Interviewer: The target is a GPW/gp25 family protein from Bacillota: MIDYQEVTIQNINFSAIGAQEIYENLRILYTTPEGSIPFDREFGINMAFLDQPTQIAQGRLIVEYTEKTKRFEPRAVVQEVLFDQDEQTGHLQPKVVIAIDLE

The starting minibinder is: GKIEIEIPKKDYKPPDEMSPKQQGRILALLLPRKIKKGEMSKEEMIESLKEWIEILKKQREKNKDNKKFVKEADELIKQIEKLLKKVEKAQ

Predicted structure:
């Protein structure tokens, strides 16, 4: 059995508790390209969908955010995913609405 | 409580641009889950940590003119090497 105290990487201290910790975990999850983390290649979001401004890509992104949140930060539940379009590039800018139960 | 998380394009981090500090944060997030749930065997963990070190060494060389990147990469490699030795000795 691996001792949790001996395997923690240097005190990256999340003094933040509750909502702030969950928010920071979700920001990293949502901004990390899937496949880039050797420890878990499923961590992150499939970036190919972000480059496709179609309704099919939006549907795939909704599923992606929902499933990855469930897997990697289960204290949060995706309520809604909204899409804005960047006026200069035409690319999608997702906005993910999260419910967090802190009690 | 509801939270909105905006993901502007500028915050997306392609693999070549992800800092070692952010990679360390990701490892710290994932490691306790892998240990607690037993989702990764000892041998799988060793192999993954070794691969992560090799990726960091390649990133370090690519970014050798960026002193902050090099310092952070060296620090994370050192921490992963210490972790690797602890995992190798675990029962």
């Amino acid at each position: 059995m691996i001792d949790y105290q001996e395997v923690t990487i240097q005190n990256i201290n999340f003094s933040a508790i509750g909502a702030q910790e969950i928010y920071e975990n979700l920001r990293i999850l949502y901004t990390t390209p899937e496949g880039s983390i050797p420890f878990d290649r499923e961590f992150g979001i499939n970036m190919a969908f972000l480059d496709q401004p179609t309704q099919i890509a939006q549907g795939r992104l909704i599923v992606e955010y929902t499933e990855k949140t469930k897997r990697f930060e289960p204290r949060a539940v995706v309520q809604e995913v909204l899409f804005d379009q960047d006026e200069q590039t035409g690319h999608l800018q997702p906005k993910v609405v999260i419910a967090i139960d802190l009690e | 409580g509801k939270i909105e998380i905006e993901i502007p394009k500028k915050d997306y981090k392609p693999p070549d641009e992800m800092s070692p500090k952010q990679q360390g944060r990701i490892l710290a997030l994932l490691l306790p889950r892998k240990i607690k749930k037993g989702e990764m065997s000892k041998e799988e963990m060793i192999e993954s940590l070794k691969e992560w070190i090799e990726i960091l060494k390649k990133q370090r060389e690519k970014n050798k003119d960026n002193k902050k990147f090099v310092k952070e990469a060296d620090e994370l490699i050192k921490q992963i090497e210490k972790l690797l030795k602890k995992v190798e000795k675990a029962q």

All structures and binding changes here are computational predictions, not observations.

The first mutant combines K9->T, K34->M and V87->I. Binder K9 hydrogen-bonds to target H91, K34 contacts target F39 and D40, and V87 touches target I2. What happens?

Designer: It is predicted to be deleterious. The pose shifts and T9 reaches target Y65 and P94, but the salt bridge to D40 and packing on I2 disappear, possibly outweighing that gain.

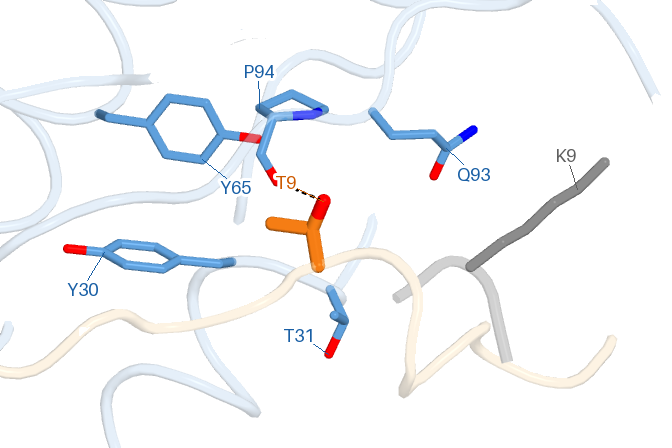
K9->T near target Y65 and P94, with the old side chain gray, the new orange and target residues blue. Throughout, dashed lines are the polar contacts of just the one model drawn; only those that persist from model to model count as bonds in the text.

Interviewer: What about P15->D, where the loop proline rests on target P33 and S36?

Designer: The prediction is neutral. The binder shifts and D15 makes no lasting contact, so the proline's packing seems dispensable.

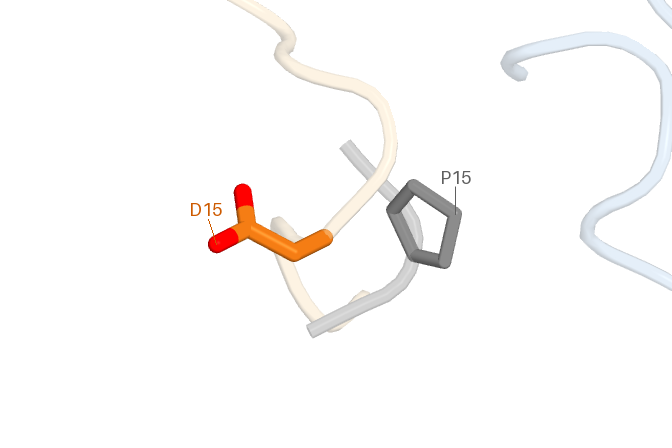
P15->D, with no target residue close enough to show.

Interviewer: Next come I3->Y, G24->L and S48->A. The old side chains touch target I100, graze I12 and meet F39, respectively.

Designer: This is expected to be a stronger binder and becomes the current lead. Y3 covers target A19, I98 and I100, L24 reaches target I9 and I12, and A48 adds target P38. Together they probably bury more nonpolar surface.

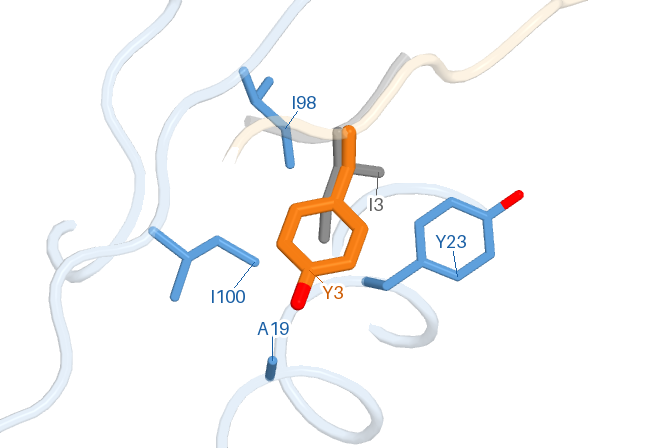
I3->Y beside target A19, I98 and I100.

Interviewer: And P15->L, R33->K and L83->I? P15 touches target S36, R33 bonds to target E73 and F72's backbone, and L83 meets target V7.

Designer: They are predicted to be neutral. L15 adds target I37 and P38, while K33 loses both polar bonds and I83 keeps its partner. Gains and losses may cancel.

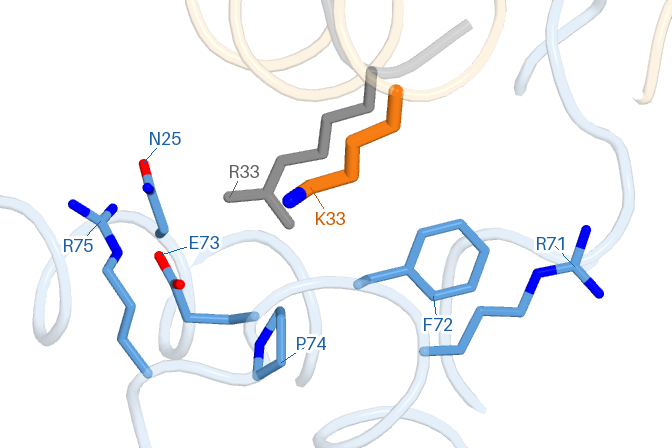
R33->K near target F72, E73 and R75.

Interviewer: How about Y12->F, L30->N and L83->W? Y12 contacts target T31, M47 and L50; L30, target F39, F43 and F72; L83, target V7.

Designer: A weaker binder is expected. F12 broadens its contacts and W83 moves to target I12, but N30 retains only target F43. A polar amide probably suits that aromatic cluster poorly.

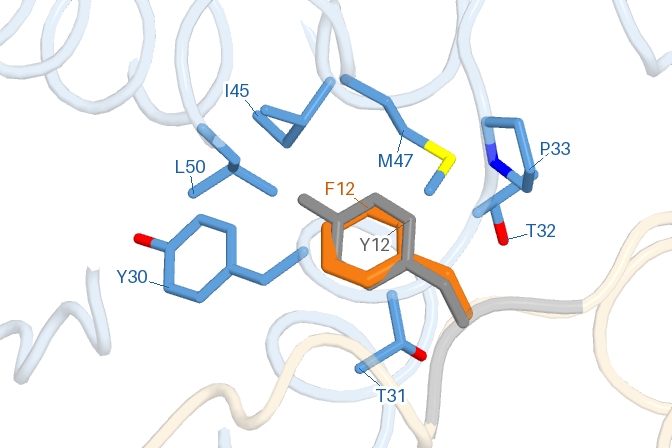
Y12->F among target Y30, T31, M47 and L50.

Interviewer: What does Y12->M do alone, against target T31, M47 and L50?

Designer: It is predicted to be beneficial and is carried forward. M12 adds target Y30, and binder Q22 gains a hydrogen bond to target T31. A flexible nonpolar chain may fit more easily here.

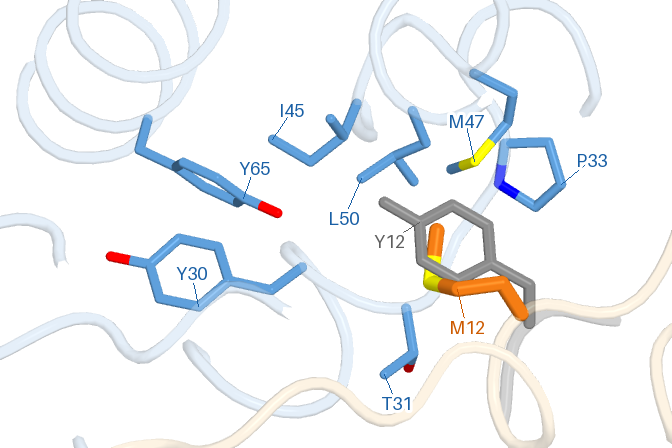
Y12->M near target Y30, T31 and M47.

Interviewer: Now take E6->R, M12->F and L29->K. Binder E6 lies against target K95, M12 occupies the patch just described, and L29 touches target N25 and F43.

Designer: The predicted effect is strongly deleterious. F12 touches more residues, but R6 puts positive charge beside target K95, K29 loses target F43, and Q22's hydrogen bond goes. Any of these could contribute.

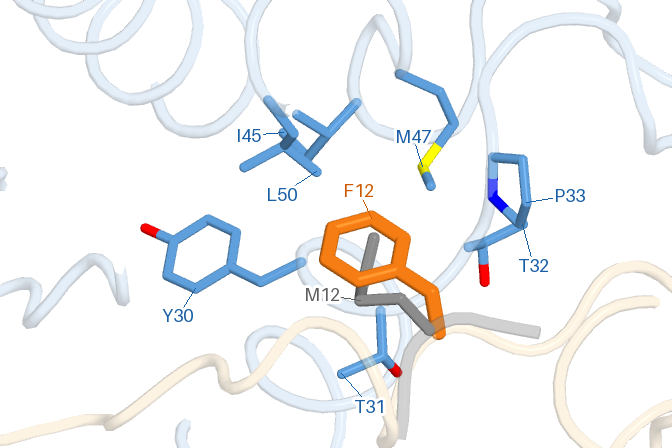
M12->F beside target T31, P33 and M47.

Interviewer: What of E6->P and M12->I at those same binder sites, plus R25->W, whose arginine leans on target I28?

Designer: This mutant is expected to bind more strongly and becomes the current lead. P6 only grazes the target, and binder I12 keeps target T31 and M47. W25 spans target I12, E24 and I28 and hydrogen-bonds to N25. Its broad ring plausibly helps, though no edit is isolated.

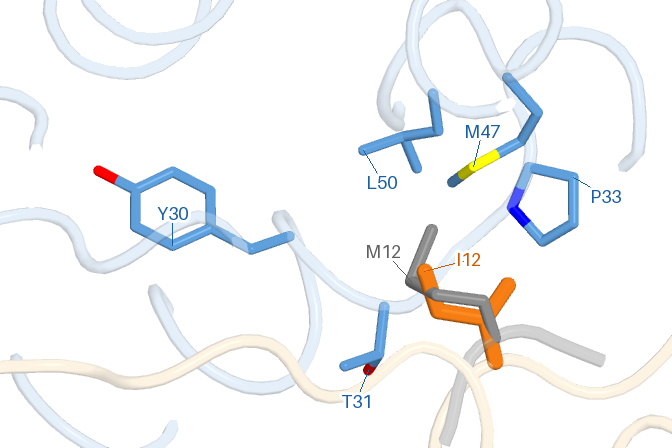
M12->I near target T31 and M47.

Interviewer: In the binder's first helix, I26 nestles among target I28, T32, I37 and F43. What does I26->Y do?

Designer: A much weaker binder is expected, with no reliable placement on the target. Tyrosine is probably too bulky for this pocket.

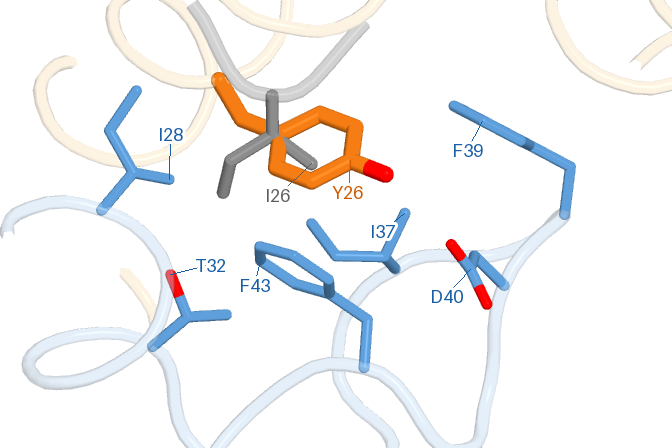
I26->Y among target I28, I37 and F43.

Interviewer: Suppose I26->Y comes with M40->E and A90->T? M40 touches target F39, and A90 brushes target I2.

Designer: That is also predicted to be strongly deleterious, and the binding arrangement remains uncertain. The tyrosine alone could account for it.

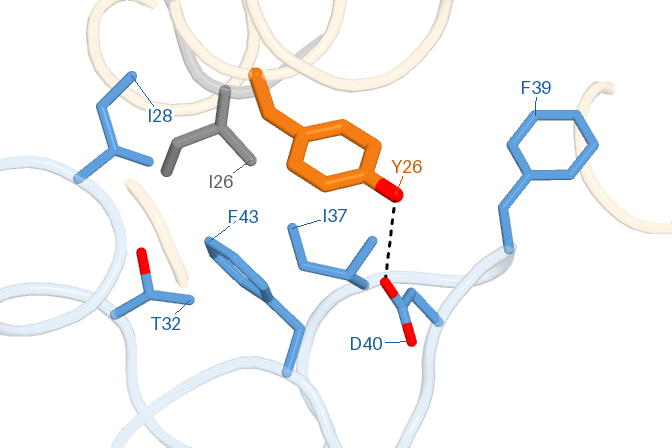
I26->Y near target T32, F39 and F43.

Interviewer: Consider I7->V, L29->R and E51->I. I7 contacts target Y30 and Y65, L29 meets target N25 and F43, and E51 pairs with target R41.

Designer: Predicted binding is far weaker. R29 finds a salt bridge with target E21, but the links to Y65, F43 and R41 vanish, as does Q22's bond to target T31. The new ion pair apparently cannot compensate.

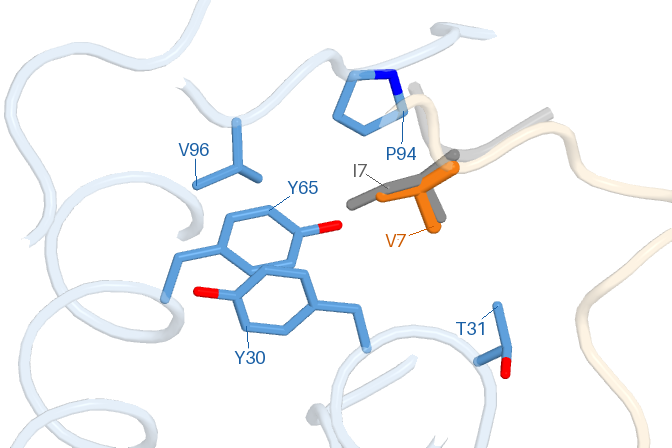
I7->V beside target Y30, Y65 and P94.

Interviewer: And V87->M? In the current lead, this third-helix valine touches target Y4.

Designer: It is predicted to be deleterious. The pose moves and M87 finds no stable partner. Isoleucine also lost contact here, suggesting that compact valine fits better.

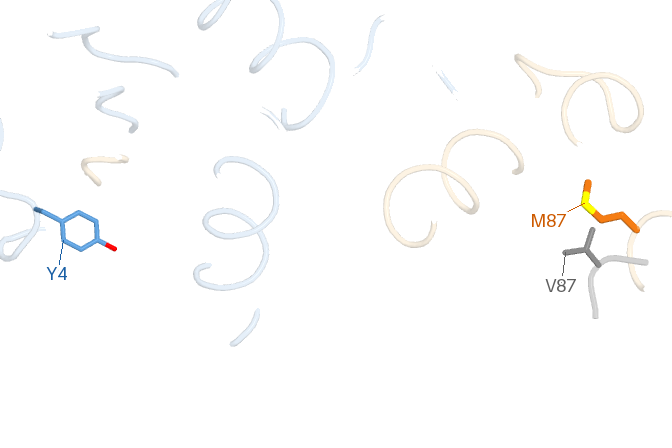
V87->M near target Y4.

Interviewer: Next are Y3->I, Q22->E and A48->S. Y3 covers target A19, I98 and I100, Q22 hydrogen-bonds to target T31 and T32, and A48 touches target P38 and F39.

Designer: This is expected to be a much weaker binder. I3 trades target A19 for Y23, E22 loses the hydrogen bonds, and S48 loses target P38. Glutamate cannot donate hydrogen bonds as glutamine does, which may compound the two reversions.

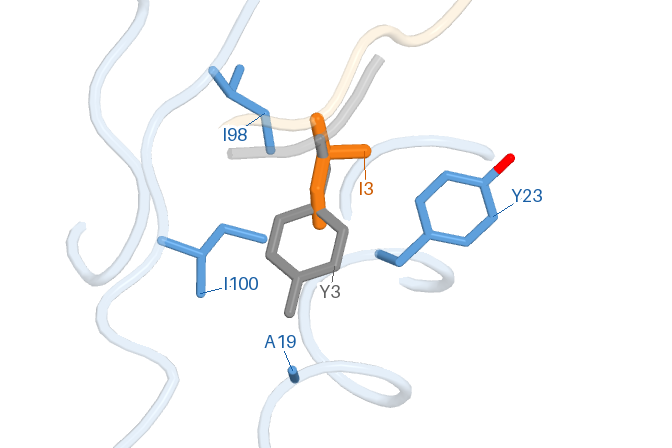
Y3->I near target A19, Y23 and I98.

Interviewer: What if Y3->I accompanies I5->V and L27->V? I5 sits against target Y23, L26, Y30 and I98, and L27 against target I9 and F39.

Designer: The combination is predicted to be strongly deleterious. I3 merely brushes target I98, V5 keeps only target Y23, and V27 only target F39. Backbone pairing also suffers, suggesting that the smaller side chains leave the strand poorly anchored.

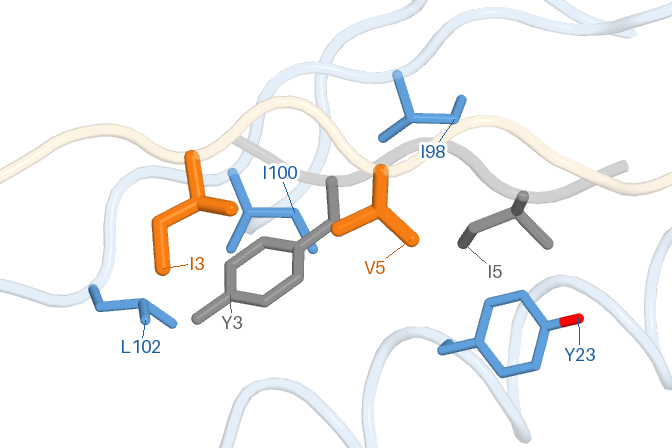
I5->V and Y3->I beside target Y23, I98 and I100.

Interviewer: How do I7->L, W52->I and L83->W fare? I7 meets target Y30 and Y65, W52 covers target I37, P38 and F39, and L83 touches target V7.

Designer: Much weaker binding is predicted, and no trustworthy pose emerges. Losing the large ring over that target loop is a possible cause, but there are no contacts to confirm it.

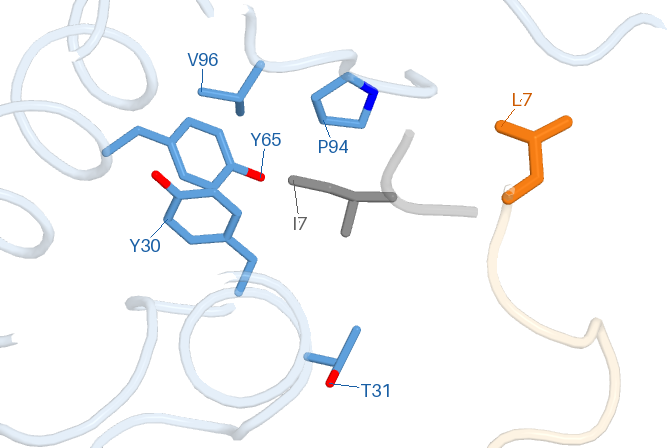
I7->L overlaid on the earlier pose, near target Y30 and Y65.

Interviewer: And L83->I alone, opposite target V7?

Designer: It is predicted to be neutral, so the current lead stands. I83 keeps that contact, which seems to accept either shape.

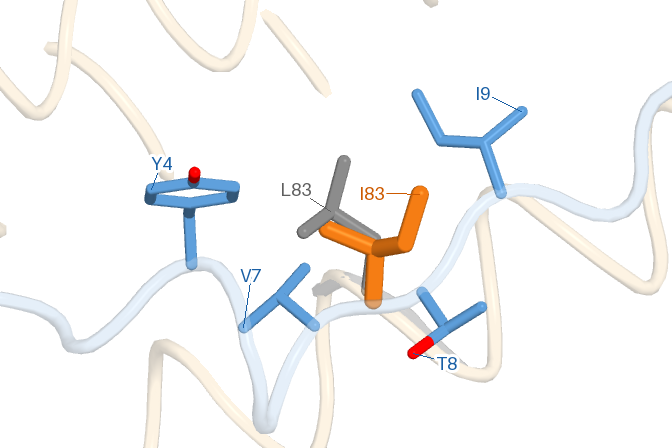
L83->I beside target V7.

Interviewer: What about Y3->L, W25->Y and L30->I? Y3 contacts target A19, I98 and I100; W25, target I12, E24, N25 and I28; L30, target F39, F43 and F72.

Designer: A far weaker binder is expected. L3's backbone pairs with target I100 instead of I98, Y25 keeps only target I12, and I30 loses target F72. Shape appears to matter even among chemically similar residues.

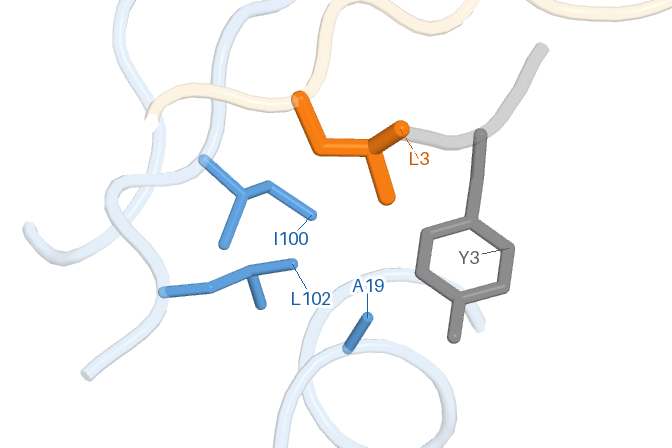
Y3->L near target A19, I100 and L102.

Interviewer: Which design comes out best overall?

Designer: The one carrying I3->Y, E6->P, Y12->I, G24->L, R25->W and S48->A, predicted to bind far more strongly than the start: GKYEIPIPKKDIKPPDEMSPKQQLWILALLLPRKIKKGEMSKEEMIEALKEWIEILKKQREKNKDNKKFVKEADELIKQIEKLLKKVEKAQ

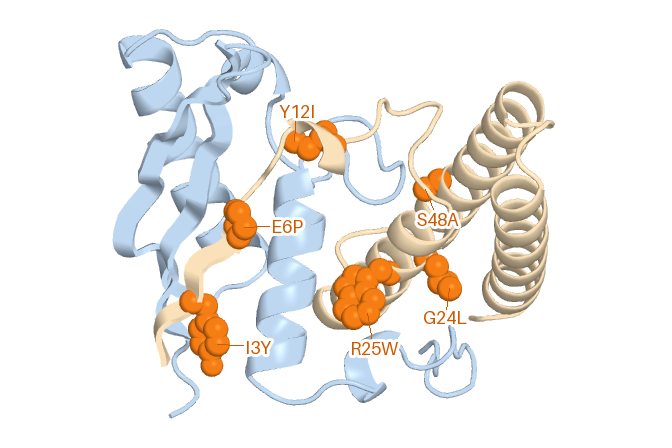
The final complex, with the target pale blue, the binder pale orange and changed side chains as orange spheres.

Interviewer: What does this target want from a binder?

Designer: The predictions favor a strand paired with the target backbone from P94 to I100, anchored by aromatic Y3 and branched I5 and I7, followed by an aliphatic residue at binder position 12.

In the binder's first helix, they favor a hydrogen-bond donor at Q22, a broad ring at W25, and nonpolar L24, I26, L27, L29 and L30. In the second, small A48 and large W52 cover target P38 and F39. Binder K34 and E51 supply salt bridges to target D40 and R41.

Single edits argue against tyrosine at binder position 26 and methionine at 87. Combined edits suggest, less certainly, avoiding smaller strand anchors, glutamate at 22, positive charge at 29 and a polar residue at 30.